# Mutating a minibinder against ribosome-binding factor A

The target is ribosome-binding factor A from an unclassified member of candidate division Zixibacteria.

Target sequence: MEFSRVDRLQSQIIKEISDIVANELRDTPPAMITFTRAEISRDLKYAKVYFSVLGKDDDMTPSFEFLKRHAGVIRHMVGKRMRIRFTPEITFHFDTSTAHVMRINEILEQIKRDEKKP

Starting binder sequence: SLEAERKRNYEKVYNKTKKLNKDKKDGLLSKKQVKKKAVKLIKLAAKYAEEEVKQGVPPTKLNLLIIKLSNMI

This is the structural model for those sequences.
């Protein structure tokens, strides 16, 4: 069957948040932040956005505090970019997953499919 | 040593990702150029991650770089 609307929103919100945090905030993030997935509630009111960090050490707390401080601005920009009437409340959560194997396989397969297009 | 080589490989991908982010932010690259560079880096990171797996090392940091780069495509 077709991808659900929620699945498409979850993928889209991750890409928008990634770009906003990297390029559109006045403050620079304290580490390289990777947003790994989003869980949007069925009523579309809430989005849990999971992240991990890369840098000098693996301490995620400074990046978590950075994201919390900017959560309102991030939500506003998400709503504007995605042109959605009611933007979900965004909360940020540590991603403690270590492997992401299925996600990596999906990414690599999508790249292969895109390269085979005439 | 293998550990030292793995560290150099990770740092290479990390630094190229950081540069790609900066060049994108500075407006030096078109959307198409960003996607092309991100795909190249994903392939390089995937190669190094596969080497880590063969050496019995979980490629956690390289996989995070792949995910980050995929958000730019």
């Amino acid at each position: 069957m077709e991808f659900s609307r929620v699945d498409r929103l979850q993928s889209q919100i991750i890409k928008e948040i990634s770009d906003i945090v990297a390029n559109e905030l006045r403050d620079t993030p304290p580490a390289m932040i990777t947003f790994t997935r989003a869980e949007i509630s069925r009523d579309l009111k809430y989005a849990k956005v999971y992240f991990s960090v890369l840098g000098k050490d693996d301490d995620m707390t400074p990046s978590f505090e950075f994201l919390k401080r900017h959560a309102g601005v991030i939500r506003h920009m998400v709503g504007k970019r995605m042109r959605i009437r009611f933007t979900p409340e965004i909360t940020f959560h540590f991603d403690t997953s270590t492997a992401h194997v299925m996600r990596i396989n999906e990414i690599l397969e999508q790249i292969k499919r895109d390269e085979k297009k005439p | 040593s293998l550990e030292a080589e793995r560290k150099r490989n990770y740092e290479k991908v990390y630094n190229k990702t950081k540069k790609l982010n900066k060049d994108k932010k500075d407006g030096l690259l078109s959307k198409k150029q960003v996607k092309k560079k991100a795909v190249k880096l994903i392939k390089l990171a995937a190669k190094y991650a596969e080497e880590e797996v063969k050496q019995g090392v979980p490629p956690t940091k390289l996989n995070l770089l792949i995910i980050k780069l995929s958000n730019m495509i």

All structures and outcomes described here are computed predictions, not laboratory measurements.

## Design 1: K43→R + N71→Q

With K43→R + N71→Q, the binder is expected to bind far less tightly than the starting design. R43, in helix 2, preserves the salt bridge to target E115. Q71, in helix 3, still hydrogen-bonds to the target's S18 and F35 backbone and adds packing against I14 and S18. Binder I67 loses target T36, perhaps because the longer glutamine nudges the helix, but the contacts hardly explain so large a drop.

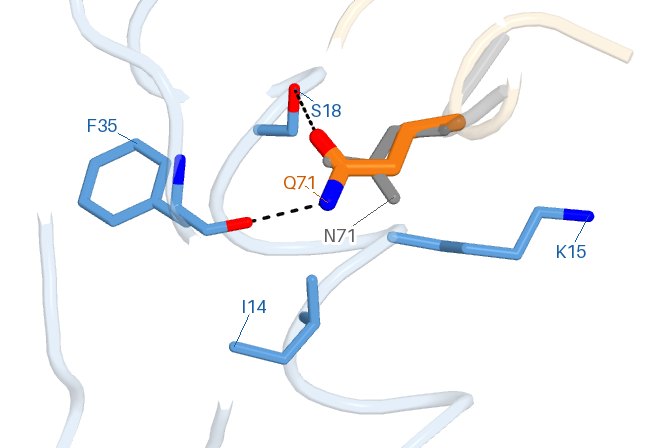
N71→Q beside target I14, K15, S18 and F35, with the old side chain gray, the new one orange and target residues blue. Dashes in these pictures mark polar contacts in a single prediction; the description keeps to bonds found in a majority of the models.

## Design 2: K24→V + S70→I

As a result of K24→V + S70→I, predicted affinity decreases. Valine cannot maintain the salt bridge from helix 1 to target D19, a plausible cost. I70 rests on target I107 just as serine did, while binder I42 slips off target I107 and I111.

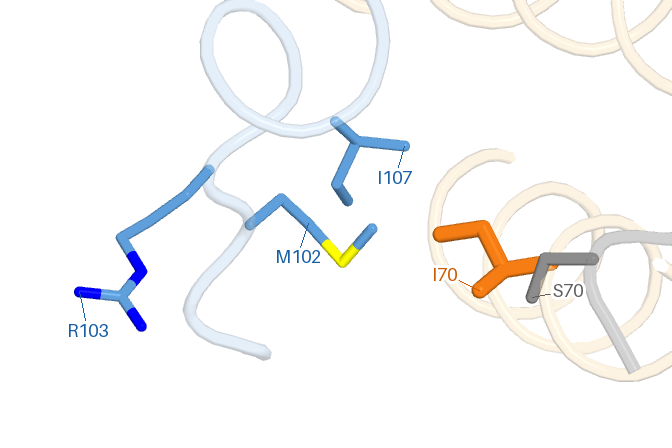
S70→I with target M102, R103 and I107.

## Design 3: K25→I + V39→A

Should K25→I + V39→A be made, recognition of the target is predicted to deteriorate. I25 lies against target N23 as lysine did, and A39 settles on target I111, which valine only grazed. Isoleucine may be a poor neighbor for a polar asparagine, but the contacts show no clear cause.

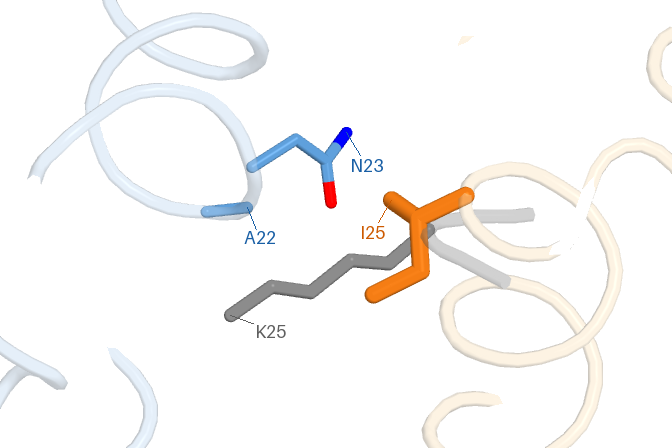
K25→I next to target A22 and N23.

## Design 4: K25→R + L64→W

With K25→R + L64→W, the binder is expected to bind much more weakly. R25 trades target N23 for packing on T28 and hydrogen bonds to the target backbone at A22 and L25. In helix 3, L64 sat against target T34, S52 and L54 and bonded to T34 through its own backbone. Tryptophan loses T34 altogether, which suggests that it is too bulky to seat the helix against these strands.

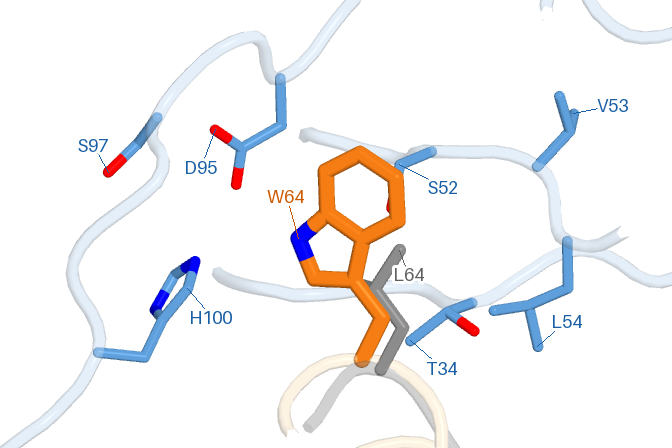
L64→W among target residues including T34, S52 and L54.

## Design 5: K25→T + I42→T

As a result of K25→T + I42→T, modelled affinity falls. T25 hydrogen-bonds to the target's N23 and A22 backbone. In helix 2, however, T42 reaches only target I111, where isoleucine also covered I107. Placing a hydroxyl against this hydrophobic patch may outweigh the new bonds.

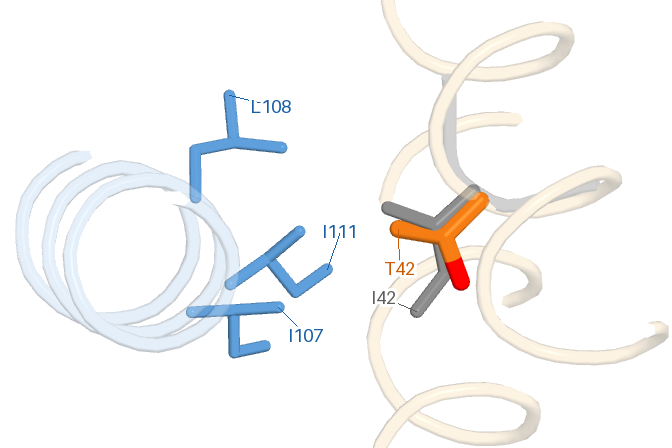
I42→T facing target I107, L108 and I111.

## Design 6: V39→N + N63→V

Should V39→N + N63→V be made, predicted recognition will deteriorate sharply. N39 gives up valine's faint contact with the target. V63 packs against target H100 and I104 but has no polar group to replace asparagine's hydrogen bond to the A99 backbone. Binder I42 and A46 also lose target I107 and L108, respectively, so helix 2 may be loosening.

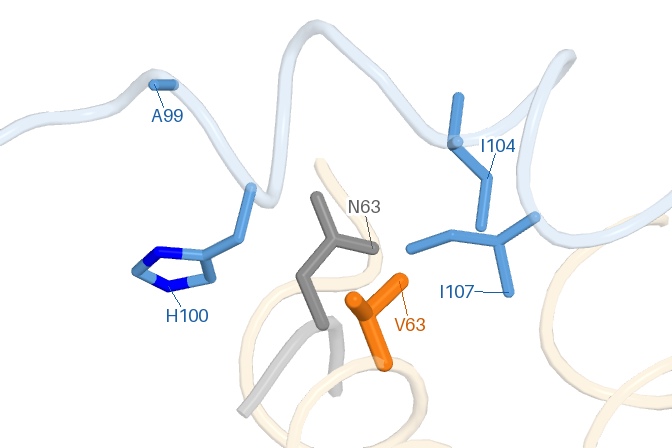
N63→V near target A99, H100, I104 and I107.

## Design 7: K61→E + I66→P

With K61→E + I66→P, the binder is expected to bind far less tightly. E61 only brushes target L54, on which lysine rested. I66 spanned target I104 and I107, whereas proline reaches I104 alone. Proline also lacks the backbone NH that a helix needs, so distortion of helix 3 is a likely cause, consistent with binder T60 losing its bond to the target's T98 backbone.

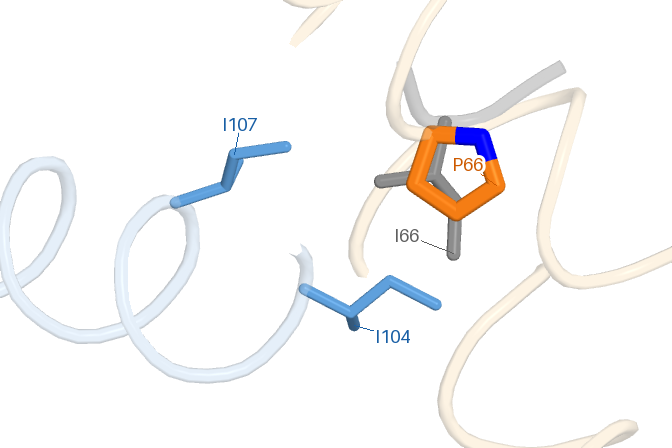
I66→P opposite target I104 and I107.

## Design 8: N9→R + N15→K

As a result of N9→R + N15→K, predicted affinity holds roughly steady. Neither helix 1 position has lasting contact with the target before or after, which probably explains the tolerance. Binder Y10 leaves target L54 and binder K18 meets target M32, with little net effect. The starting binder remains the best design so far.

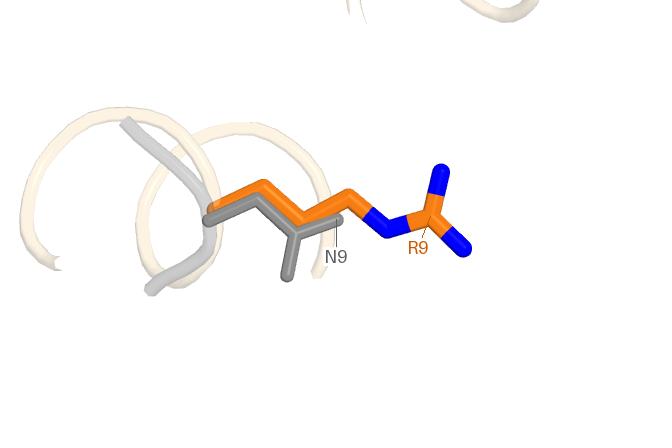
N9→R, with no target residue near enough to draw.

## Design 9: K43→E + L64→F

Should K43→E + L64→F be made, recognition is predicted to deteriorate greatly. E43 replaces the salt bridge to target E115 with a clash of like charges. F64 retains its backbone bond to target T34, but its side chain leaves T34 and L54 for T36, D95 and H100, and binder N63 loses its bond to the target's A99 backbone. Both aromatic replacements of L64 thus accompany large losses, though neither is tested alone.

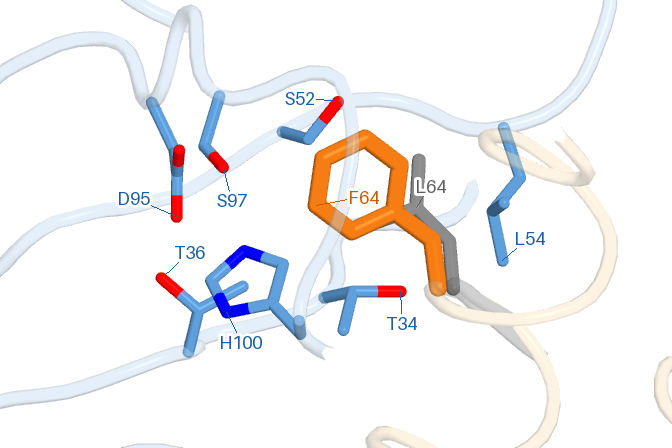
L64→F amid target residues including T34, T36, L54, D95 and H100.

## Design 10: N9→K + Y10→K

With N9→K + Y10→K, the binder is expected to bind about as tightly as before. Position 9 stays clear of the target, and K10 gives up tyrosine's packing against target L54. That contact appears dispensable, perhaps because other binder residues also cover L54. Neither mutation is kept.

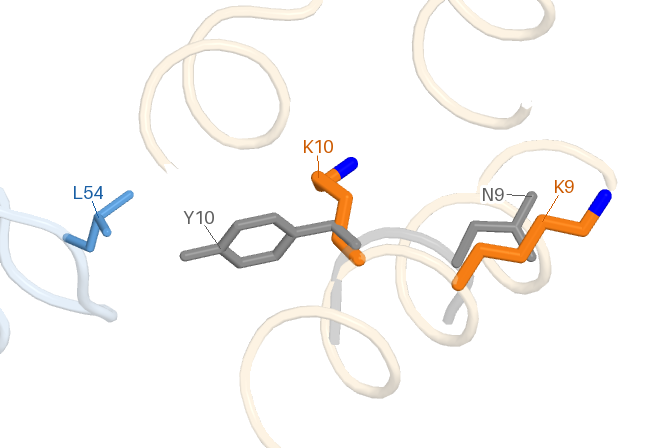
Y10→K and N9→K, shown with target L54.

## Design 11: N63→D + K68→Y

As a result of N63→D + K68→Y, predicted affinity increases. K68 lay along target M32 and T34 and hydrogen-bonded to the I33 backbone. Tyrosine forgoes that bond and spreads across M32, I33, T34 and L54, a largely nonpolar surface that plausibly suits a ring better than a charge. D63 stays on target I104 but loses the bond to the A99 backbone, and binder N71 loses its bond to target S18. The credit cannot be divided between the mutations, and both carry forward in the best design so far.

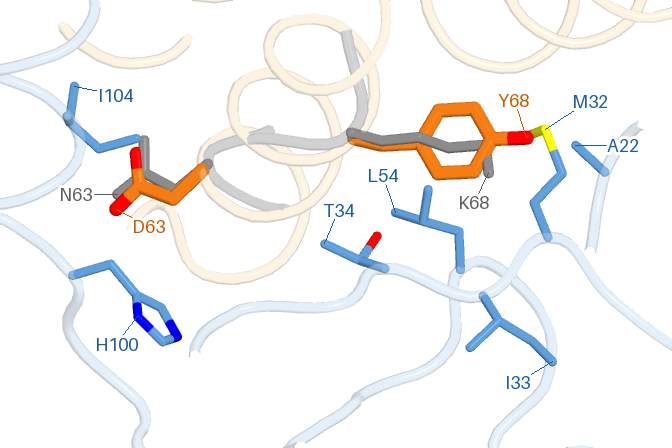
K68→Y and N63→D with target residues including M32, I33, T34, L54 and I104.

## Design 12: V39→I + L65→I

Should V39→I + L65→I be made, predicted recognition will continue essentially as in design 11. I39 makes fuller contact with target I111, and I65 occupies leucine's place on target L54. Meanwhile, binder I73 and L64 lose I111 and L54, respectively, so these conservative swaps seem mainly to redistribute packing. They are set aside.

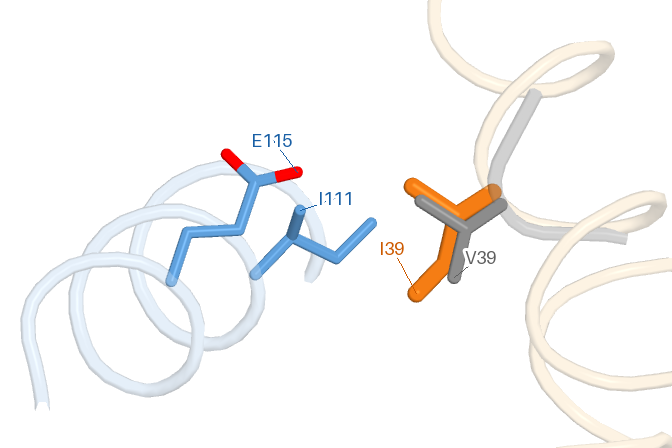
V39→I alongside target I111 and E115.

## Design 13: I42→V + K43→N

With I42→V + K43→N, the binder is expected to bind about as tightly as design 11, which remains the best design so far. V42 keeps target I111 and releases I107, which binder I67 picks up. Threonine shed the same contact in design 5, so staying hydrophobic may matter more than reach. N43 forfeits the salt bridge to target E115, suggesting that this pairing is optional.

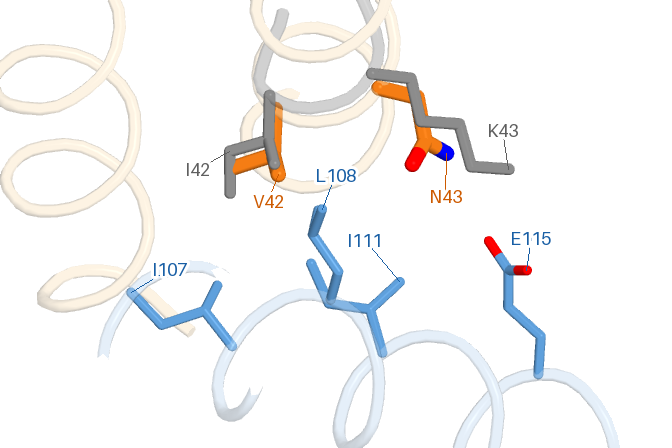
I42→V and K43→N against target I107, L108, I111 and E115.

## Design 14: L65→Y + N71→P

As a result of L65→Y + N71→P, computed affinity decreases. Y65 stays on target L54 and adds a hydrogen bond to the G55 backbone, although binder Y14 loses L54. P71 still touches target S18 but cannot reproduce asparagine's bond to the F35 backbone. That loss, along with possible strain at the end of helix 3, may account for the decline.

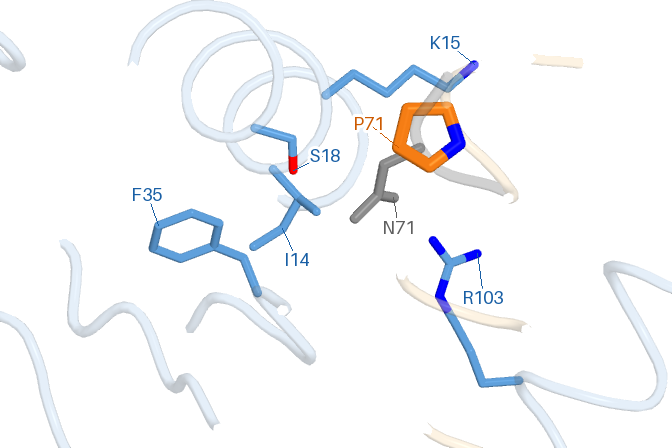
N71→P near target residues including S18 and F35.

## Design 15: K61→E + S70→D

Should K61→E + S70→D be made, recognition is predicted to stay about the same, and design 11 stands. Position 61 only skims the target with either charge, which points toward proline as the problem in design 7. D70 keeps target I107 and forms salt bridges with K15 and R103. The cost of stripping water from these charges may cancel the benefit, as may the packing that binder L64 and I73 lose.

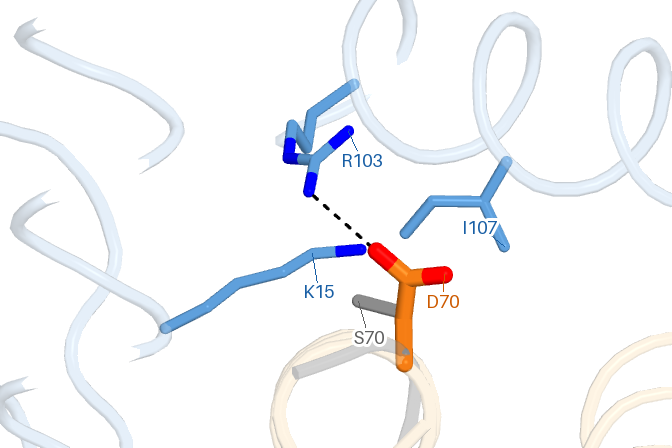
S70→D with target K15, R103 and I107.

## Design 16: N21→Q + S70→Y

With N21→Q + S70→Y, the binder is expected to bind more tightly than design 11, and both mutations are kept. In helix 1, the longer Q21 hydrogen-bonds to target N23, which asparagine scarcely reached. Y70 extends serine's contact with target I107 onto K15 and R103, and its backbone hydrogen-bonds to K15. A broad ring may suit these long side chains, though either mutation could drive the gain. Binder K35 also pairs with target D114, and binder D63 bonds to the target's H100 backbone.

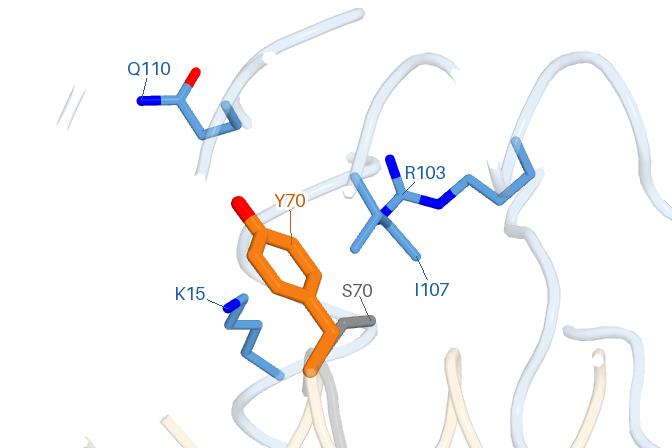
S70→Y beside target K15, R103, I107 and Q110.

## The resulting binder

Design 16 is the best overall, carrying N21→Q + N63→D + K68→Y + S70→Y. Its interface is modelled with confidence, and it is predicted to bind far more tightly than the starting binder.

Final sequence: SLEAERKRNYEKVYNKTKKLQKDKKDGLLSKKQVKKKAVKLIKLAAKYAEEEVKQGVPPTKLDLLIIYLYNMI

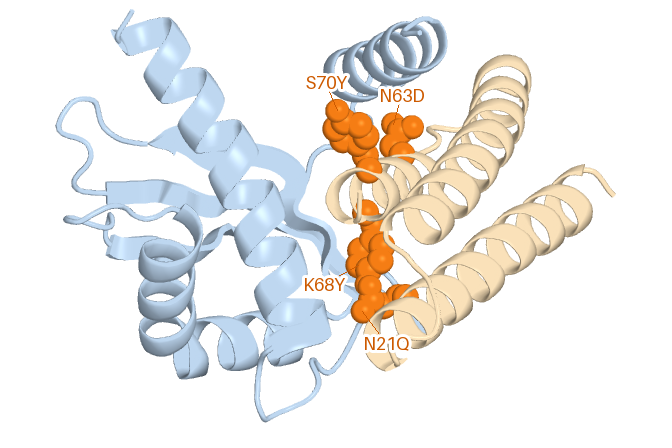
The final complex, with the target pale blue, the binder pale orange and the mutated side chains as orange spheres.

## What this target wants

The predictions favor an interface carried by binder helix 3, though paired mutations make each preference an inference. Against the target's strands, they favor leucine at 64, an aliphatic residue at 65 and tyrosine at 68. Isoleucines at 66 and 67 cover target I104, and tyrosine at 70 spans target K15, R103 and I107. Small polar side chains fit where the target's backbone is available: asparagine or aspartate at 63, and asparagine at 71.

On the flanks, the predictions favor hydrophobic residues at binder positions 39 and 42, facing target I111, and glutamine at 21 with lysines at 24 and 25, facing target D19 and N23. Binder positions 9, 10, 15 and 61 appear tolerant.

The changes to avoid, on this evidence, are proline in helix 3, aromatic bulk at 64, valine at 63, a longer amide at 71 and an acidic residue at 43 opposite target E115. Extra hydrogen bonds or salt bridges do not by themselves ensure tighter predicted binding.